The target is a LexA repressor DNA-binding domain-containing protein from the Brucella/Ochrobactrum group.

Target sequence: MNTLTPKQKEALDFIKGYIAANGYGPSYDEIRVGLGFSSRTSGHRLVHSLVKRGAIEKPAGLARCYSFPKGRAA

Starting antibody Fv, numbered sequentially along each chain: VH: QVQLVQSGAEVKKPGASVKVSCKASGYTFTDDDMHWVRQAPGQGLEWMGRIDPEDGETKYAPRLQDRVTMTRDTSTSTVYMELSSLRSEDTAVYYCARYITGYRSYGAGADYWGQGTTVTVSS VL: DVVMTQSPLSLPVTLGQPASISCKSSQSLLFANLFDFLNWFQQRPGQSPRRLIYKASIRDSGVPDRFSGSGSGTDFTLKISRVEAEDVGVYYCMQSLEDPHTFGQGTRLEIK

Computed backbone of the complex, before any changes:
């Protein structure tokens, strides 16, 4: 299920760590900065790819809200 | 094995432009930004800018923004840095570099620098 | 731009003795209560720079454990526990939190 690319895995781990440290999720710009990317769209592209892969759920239009699906039946 | 190989030394007159190439191999070219850093003789390091090879988006140092252009060619895994309106103060060694500075763990702790390209601007 | 200030700028050291280099930033480099965007580079004579430390305290792969980084926020230190002949060169701190990335002035380490 979770065959994430290394970049996607790092993005997921960053989001989880950010929430653990701050109590809420990072903005797209904070994802970009925290992972060290220059492109303005990197945060959005990474979140989109994680949602598409089923690694996170992200409500449209709700900034800083993330949920993590519990373990899935294999 | 990661390598960054730069084009050769250049001698230019004031007012000209220079374009330095940096060919990457040994990693997925589009995964990481490429940075350009220069060093004037006997001086410290100055960051010039970076390019995201995936979409070509750039960030430039404000001091150079009007004169620097960075581009890439994904088919050859090559980035280019062009500096226009050259002055004697632009005499330096120019480095391309891939370094990972954020939270990221893949490739984390590894940096790679080109061998440097000497650009001499003289009358 | 974030100003990075190193001290000392010249550091003569006896072989086998410790060395310490200070780096101060004009603003906090601590990101999101997670880590500091502070890097240490070494440049040996005639060579390209090489990163030693990232996230203030994490050694890059292949960097000897005699190098250690510490500090957070605005004050950072690079330490070499026992200086060896191969450590001769210039050491730079660099912040990578904000564009443009900015370097300290460099500290030239020499063997007495």
């Amino acid at each position: 299920m979770n065959t994430l690319t290394p970049k996607q895995k790092e993005a997921l781990d960053f989001i989880k760590g950010y929430i653990a440290a701050n109590g809420y999720g990072p903005s797209y710009d904070e994802i970009r900065v925290g992972l060290g990317f220059s492109s303005r769209t990197s945060g959005h592209r990474l979140v989109h790819s994680l949602v598409k892969r089923g690694a996170i759920e992200k409500p449209a239009g709700l900034a800083r809200c993330y949920s993590f699906p519990k373990g899935r039946a294999a | 094995q990661v390598q960054l190989v730069q084009s050769g030394a250049e001698v230019k007159k004031p007012g000209a432009s220079v374009k330095v190439s940096c060919k990457a191999s040994g990693y997925t070219f589009t995964d990481d930004d490429m940075h350009w850093v220069r060093q004037a003789p006997g001086q410290g390091l100055e960051w010039m800018g970076r390019i995201d090879p995936e979409d070509g988006e750039t960030k430039y140092a404000p001091r150079l923004q009007d004169r620097v252009t960075m581009t890439r060619d994904t088919s050859t895994s090559t980035v280019y840095m062009e500096l226009s309106s050259l002055r004697s103060e632009d005499t330096a060694v120019y480095y391309c570099a891939r370094y990972i500075t954020g939270y990221r763990s893949y490739g984390a702790g590894a940096d790679y620098w080109g061998q440097g390209t000497t650009v001499t601007v003289s009358s | 731009d974030v100003v990075m200030t190193q001290s000392p700028l010249s550091l003569p050291v006896t072989l086998g003795q410790p060395a310490s280099i200070s780096c101060k930033s004009s603003q906090s480099l601590l990101f999101a209560n997670l880590f500091d965007f502070l890097n240490w580079f070494q440049q040996r004579p005639g060579q390209s720079p090489r990163r030693l430390i990232y996230k203030a305290s994490i050694r890059d792969s292949g960097v000897p454990d005699r190098f250690s980084g510490s500090g957070s926020g605005t004050d950072f230190t690079l330490k070499i526990s026992r200086v060896e002949a191969e450590d001769v060169g210039v050491y730079y701190c660099m912040q990578s939190l904000e564009d443009p990335h900015t370097f300290g002035q460099g500290t030239r380490l020499e063997i007495k």

All structures and outcomes here are computed predictions rather than measurements, so real binding may differ.

## Trial 1: VH 104 and VL 32

What happens with VH Arg104→Tyr + VL Ala32→Tyr?

Prediction: The modelled interaction gets weaker, and the antibody cannot be placed reliably. VH Arg104 had formed a salt bridge with target Glu10, which tyrosine cannot do, while VL Ala32 had rested against target Tyr18. Lost charge or added bulk could be responsible. The starting sequence remains the working design.

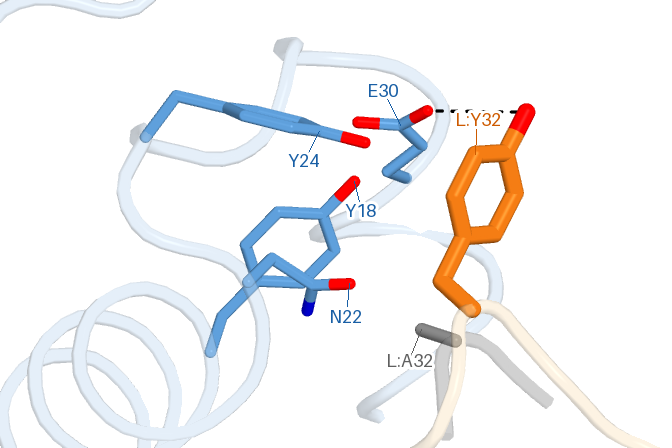
VL Ala32→Tyr, with the old side chain gray, the new one orange, and target Tyr18, Asn22, Tyr24 and Glu30 blue. Throughout, dashed lines are the polar contacts of just the one model drawn; only those that persist from model to model count as bonds in the text.

## Trial 2: VL 33

Does VL Asn33→Thr make a difference?

Prediction: The variant comes out about level and is not kept. Asparagine's hydrogen bond to target Asn22 gives way to faint contact with target Ala21 and Asn22, suggesting that this bond contributes little.

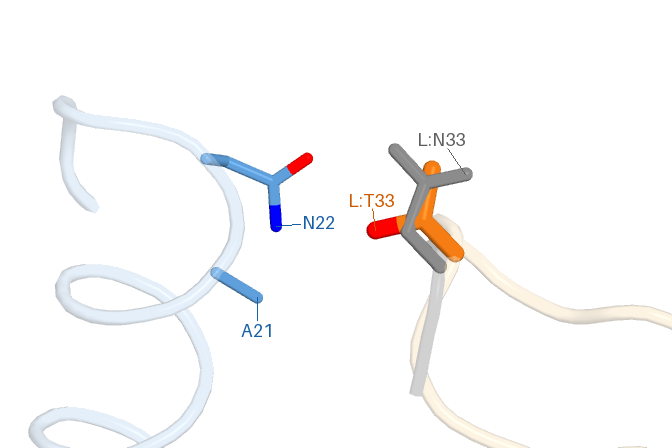
VL Asn33→Thr beside target Ala21 and Asn22.

## Trial 3: VL 31

How does VL Phe31→Gln fare?

Prediction: It falls far behind. The phenylalanine ring lies against target Phe14, Glu30, Val33 and Gly34, whereas the variant has no dependable placement. A flexible, polar amide is probably a poor substitute on this largely nonpolar patch.

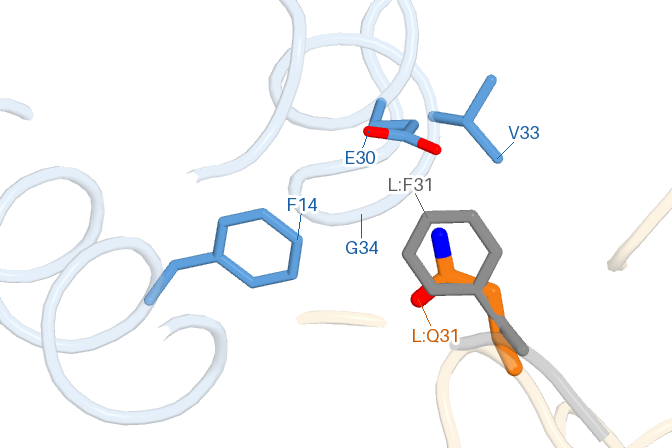
VL Phe31→Gln with target Phe14, Glu30, Val33 and Gly34.

## Trial 4: VH 99 and VL 33

What follows from VH Tyr99→Phe + VL Asn33→His?

Prediction: The modelled interaction gets stronger, and both swaps enter the working design. Neither side chain at VH 99 contacts the target consistently, and VL His33 gives up the hydrogen bond to target Asn22. Elsewhere, VH Tyr106 meets target Lys9 and VL Leu34 meets target Gly17, while VH Lys59 leaves target Ser38. The benefit may be indirect, and neither swap can be credited alone.

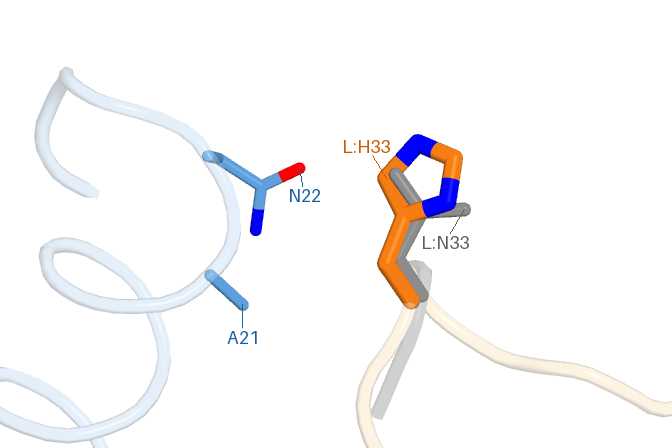
VL Asn33→His beside target Ala21 and Asn22.

## Trial 5: VH 102

What does VH Gly102→Asn do?

Prediction: The modelled interaction becomes much weaker, leaving the arrangement of the complex uncertain. Glycine only skims target Gly34, Leu35 and Gly36, so its value may lie in its small size or in the backbone shapes it allows CDR-H3.

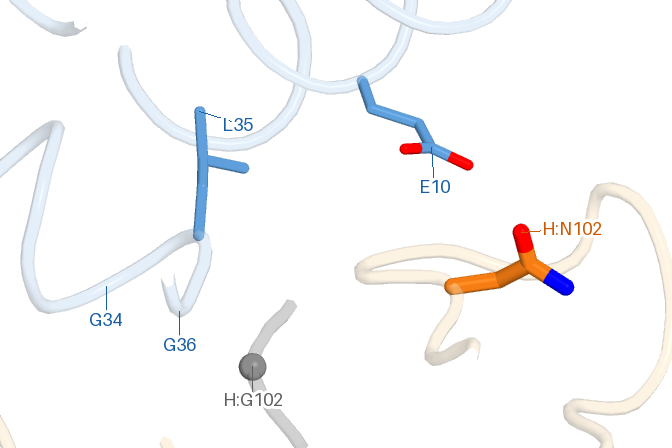
VH Gly102→Asn, overlaid on the earlier design's pose, with target Glu10, Gly34, Leu35 and Gly36.

## Trial 6: VH 106

Where does VH Tyr106→Arg leave the design?

Prediction: It comes out ahead, and the swap is kept. Tyrosine lay against target Lys9 and Glu10, with a backbone hydrogen bond to the latter. Arginine merely brushes target Pro6 and Glu10, while VH Lys59 regains target Ser38. These contacts explain little, though a positive charge near the acidic Glu10 plausibly helps.

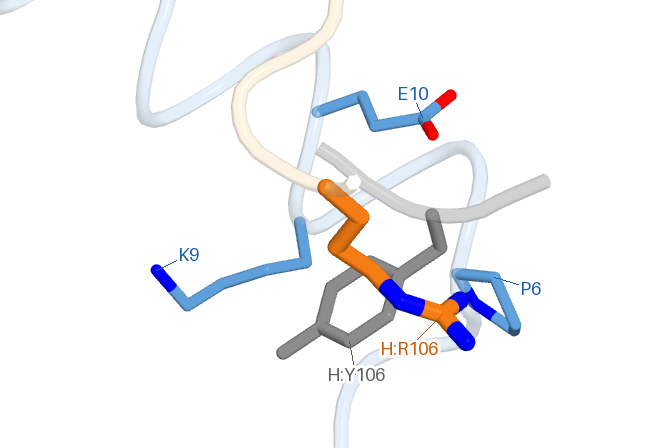
VH Tyr106→Arg near target Pro6, Lys9 and Glu10.

## Trial 7: VH 55

What is the effect of VH Asp55→His?

Prediction: The modelled interaction is essentially unchanged, so aspartate stays. Its hydrogen bond to target Ser39 and salt bridge with target Arg45 go, as does the bridge from VH Glu54 to target Lys7. Histidine leans on and hydrogen-bonds to Arg45 instead, which may compensate.

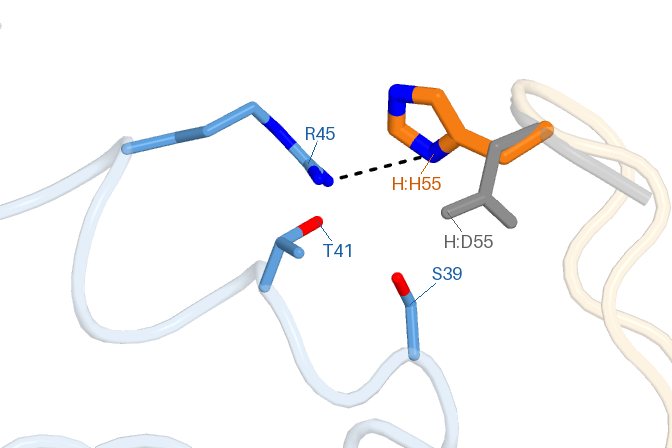
VH Asp55→His with target Ser39, Thr41 and Arg45.

## Trial 8: VH 31 and VL 33

How does VH Asp31→Gln + VL His33→Thr compare?

Prediction: The pair comes out behind the working design. Both residues at VH 31 only graze target Lys7 and Phe37, and VL Thr33 actually gains a hydrogen bond to target Asn22. The contacts do not explain the decline, although removing a negative charge near Lys7 could contribute.

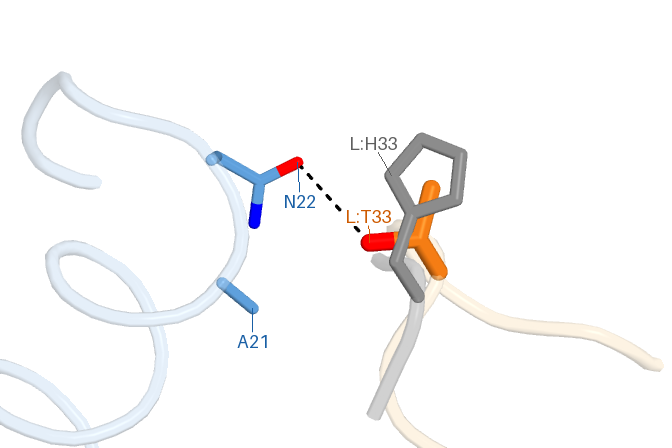
VL His33→Thr beside target Ala21 and Asn22.

## Trial 9: VH 57 and VH 104

What comes of VH Glu57→Arg + VH Arg104→Asn?

Prediction: The modelled interaction weakens. VH 57 loses its salt bridge and hydrogen bond to target Arg40, retaining contact with target Ser39. VH 104 loses its salt bridge with target Glu10 and its hydrogen bond to the backbone of target Leu35. Both swaps undo a charge pairing, so either could be costly.

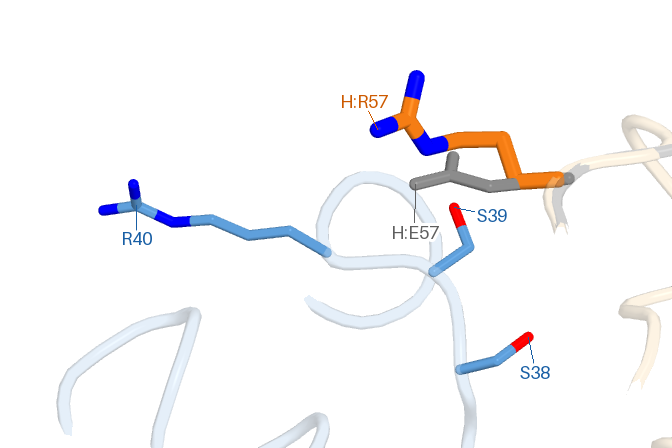
VH Glu57→Arg with target Ser38, Ser39 and Arg40.

## Trial 10: VL 37

Does VL Phe37→Val change anything?

Prediction: The design falls behind. Phenylalanine reaches target Val33 and Gly34, but valine makes no lasting contact. Although still hydrophobic, it appears too short to span the gap.

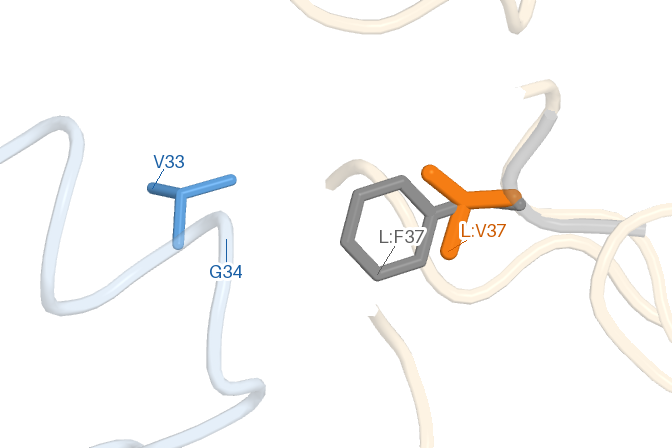
VL Phe37→Val opposite target Val33 and Gly34.

## Trial 11: VH 102

How does the design respond to VH Gly102→Ser?

Prediction: The modelled interaction gets far weaker. Serine loses glycine's light contact with target Gly34 through Gly36, and neighbouring VH Tyr103 loses its backbone hydrogen bond with target Gly34. Since asparagine also fares badly, the loop probably needs glycine's flexibility or lack of a side chain.

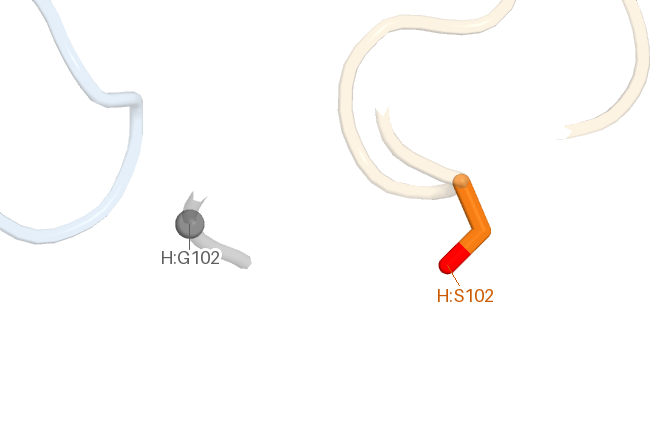
VH Gly102→Ser, with the old binder overlaid on the new pose and no target residue near enough to draw.

## Trial 12: VH 50 and VL 33

What results from VH Arg50→Met + VL His33→Val?

Prediction: This variant comes out behind. Methionine removes a positive charge close to target Arg32 and still touches target Ser38, but forfeits the hydrogen bond to the backbone of target Gly36. VL Val33 settles against target Ala21. The lost bond may outweigh any relief from repulsion, though the swaps are not tested separately.

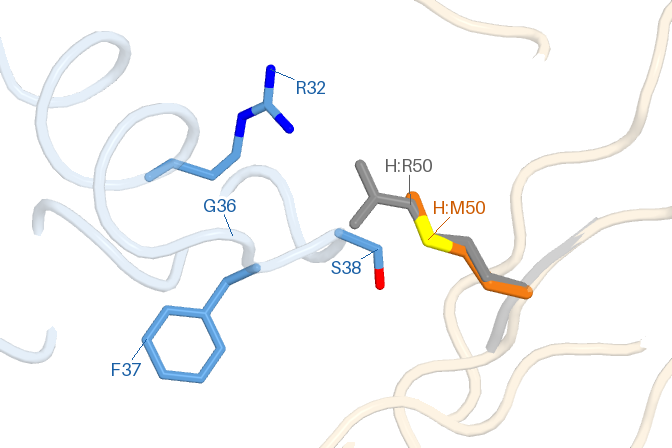
VH Arg50→Met with target Arg32, Gly36, Phe37 and Ser38.

## Trial 13: VL 32

What happens with VL Ala32→Gln?

Prediction: The result is roughly a tie, and alanine stays. Glutamine preserves the contact with target Tyr18 and the backbone hydrogen bond to target Asn22, and adds a hydrogen bond to target Glu30. That bond may only repay the cost of immobilizing a flexible side chain and shedding its water.

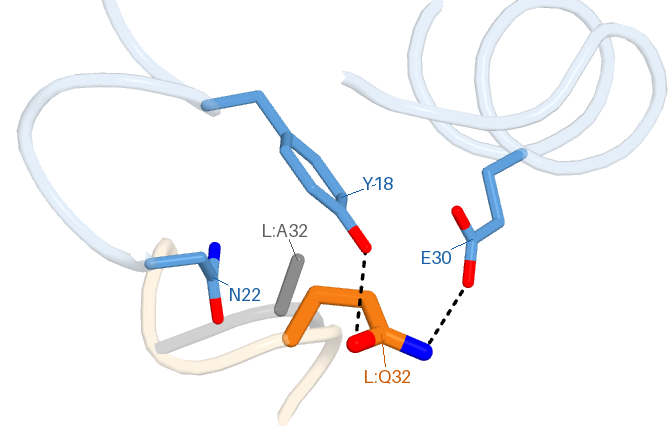
VL Ala32→Gln with target Tyr18, Asn22 and Glu30.

## Trial 14: VH 33 and VH 103

How does VH Asp33→Thr + VH Tyr103→Phe fare?

Prediction: It ends up far behind. Threonine loses aspartate's hydrogen bonds to the side chain and backbone of target Ser38, and VH Arg50 loses its bond to target Gly36. VH Phe103 keeps the backbone bond with target Gly34 and the contact with target Phe14, also reaching target Glu10, Asp13 and Leu35. This points toward VH 33 as the cause without proving it.

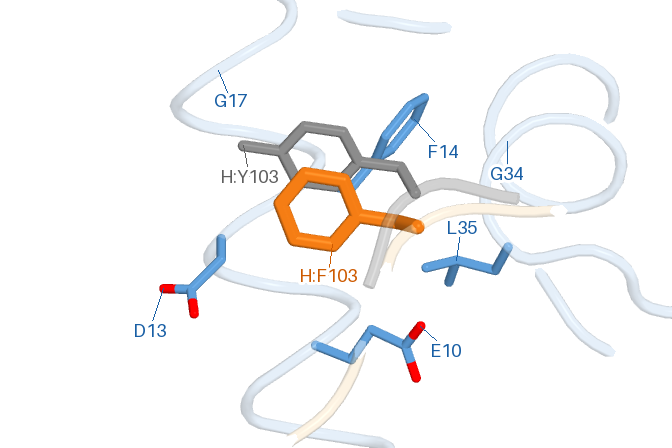
VH Tyr103→Phe among target Glu10, Asp13, Phe14, Gly34 and Leu35.

## Trial 15: VH 52 and VH 103

What does VH Asp52→Trp + VH Tyr103→Leu do?

Prediction: The modelled interaction weakens sharply, and no trustworthy arrangement emerges. Before the swaps, VH Asp52 touches target Ser39, while VH Tyr103 rests on target Phe14 and bonds to the backbone of target Gly34. Tryptophan may fit poorly, leucine may be no substitute for an aromatic ring, or both.

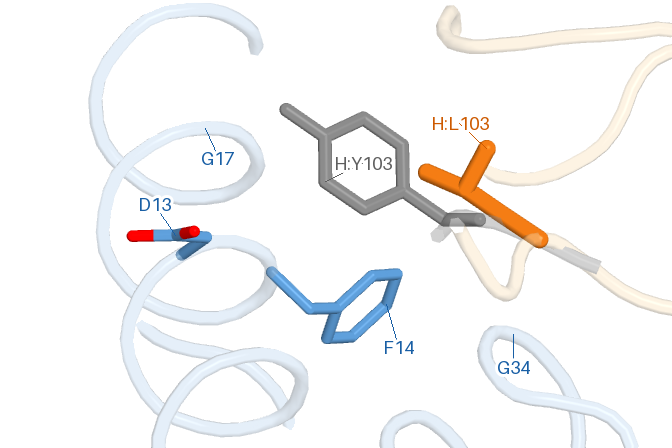
VH Tyr103→Leu with target Asp13, Phe14, Gly17 and Gly34.

## Trial 16: VH 33 and VH 57

Where does VH Asp33→Ala + VH Glu57→His land?

Prediction: It lands far behind the working design. Alanine loses the hydrogen bonds to target Ser38, and histidine loses the salt bridge with target Arg40. VH Arg50 and Asp52 pick up bonds to Ser38, apparently without making up the deficit, and Arg50 again lets go of target Gly36. Suspicion returns to VH 33, although VH 57 may share the blame.

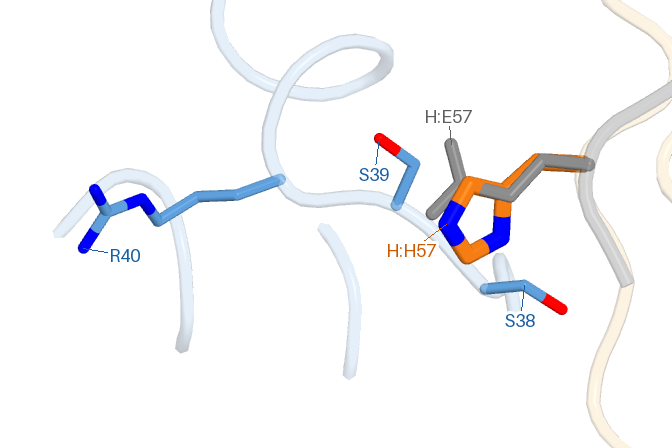
VH Glu57→His beside target Ser38, Ser39 and Arg40.

## Trial 17: VH 52

What is the effect of VH Asp52→Tyr?

Prediction: The modelled interaction gets stronger, and the swap joins the working design. Tyrosine retains the contact with target Ser39, lies against target Phe37 and hydrogen-bonds to target Lys7. VH Asp31 also gains a salt bridge with that lysine, and VH Asp33 meets target Phe37. A ring tipped with a hydroxyl seems suited to this mixed surface. The tryptophan of trial 15 is larger, lacks that hydroxyl and came with another swap.

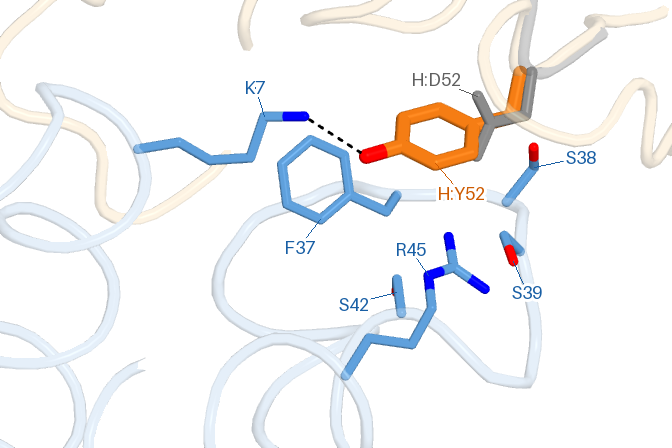
VH Asp52→Tyr among target Lys7, Phe37, Ser39 and Arg45.

## Trial 18: VH 52 and VL 33

What follows from VH Tyr52→Asp + VL His33→Asn?

Prediction: Restoring these starting residues puts the design behind, so neither is kept. Aspartate forms a salt bridge with target Arg45, and asparagine recovers its bond to target Asn22. However, tyrosine's contacts with target Lys7 and Phe37 disappear, along with VH Asp31's bridge to Lys7 and VH Ser105's bond to target Glu10. Trial 17 suggests that losing tyrosine explains at least part of the decline.

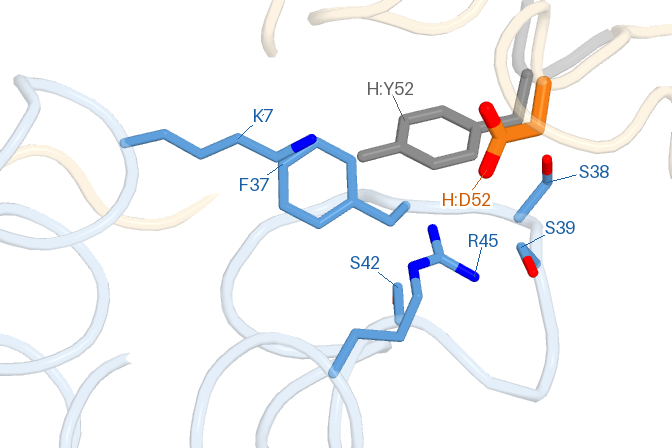
VH Tyr52→Asp among target Lys7, Phe37, Ser39 and Arg45.

## The resulting design

The best design is that of trial 17, carrying VH Asp52→Tyr + VH Tyr99→Phe + VH Tyr106→Arg + VL Asn33→His. It comes out far ahead of the start in the prediction, and its interface is modelled with moderate confidence.

Final sequence: VH: QVQLVQSGAEVKKPGASVKVSCKASGYTFTDDDMHWVRQAPGQGLEWMGRIYPEDGETKYAPRLQDRVTMTRDTSTSTVYMELSSLRSEDTAVYYCARFITGYRSRGAGADYWGQGTTVTVSS VL: DVVMTQSPLSLPVTLGQPASISCKSSQSLLFAHLFDFLNWFQQRPGQSPRRLIYKASIRDSGVPDRFSGSGSGTDFTLKISRVEAEDVGVYYCMQSLEDPHTFGQGTRLEIK

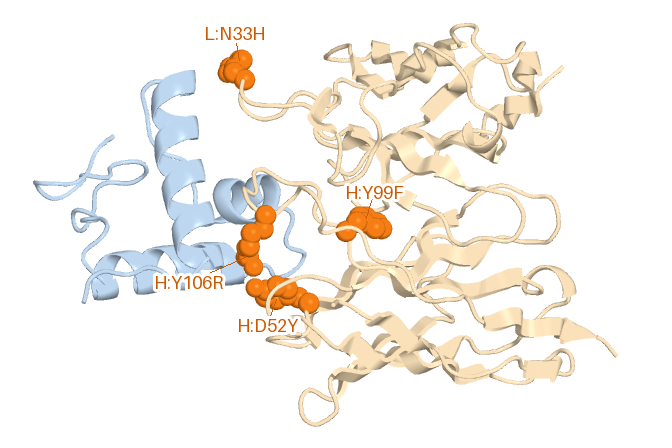
The final complex, with the target pale blue, the binder pale orange and side chains that differ from the start as orange spheres.

## What this target wants

The predictions favor complementary charges. Acidic VH Asp31, Glu54, Asp55 and Glu57 face target Lys7, Arg40 and Arg45, although histidine is tolerated at VH 55. Basic VH Arg104 and Arg106 both form salt bridges with target Glu10 in the final model.

Along the target loop from Gly36 to Ser39, they favor hydrogen-bonding side chains at VH Asp33 and Arg50, though the evidence comes from paired swaps. Tyrosine at VH 52, covering target Phe37 and reaching target Lys7, is supported by a swap of its own.

Around target Phe14, Val33 and Gly34, they favor aromatic rings at VL 31, VL 37 and probably VH 103, with glycine at VH 102. VL Leu34 extends this nonpolar contact but is untested.

The changes to avoid, by these predictions, are adding a side chain at VH 102, making the VL aromatic positions small or polar, and stripping away the partners of target Glu10, Ser38 and Arg40. Extra hydrogen bonds from VL 32 or VL 33 bring no evident gain in predicted binding.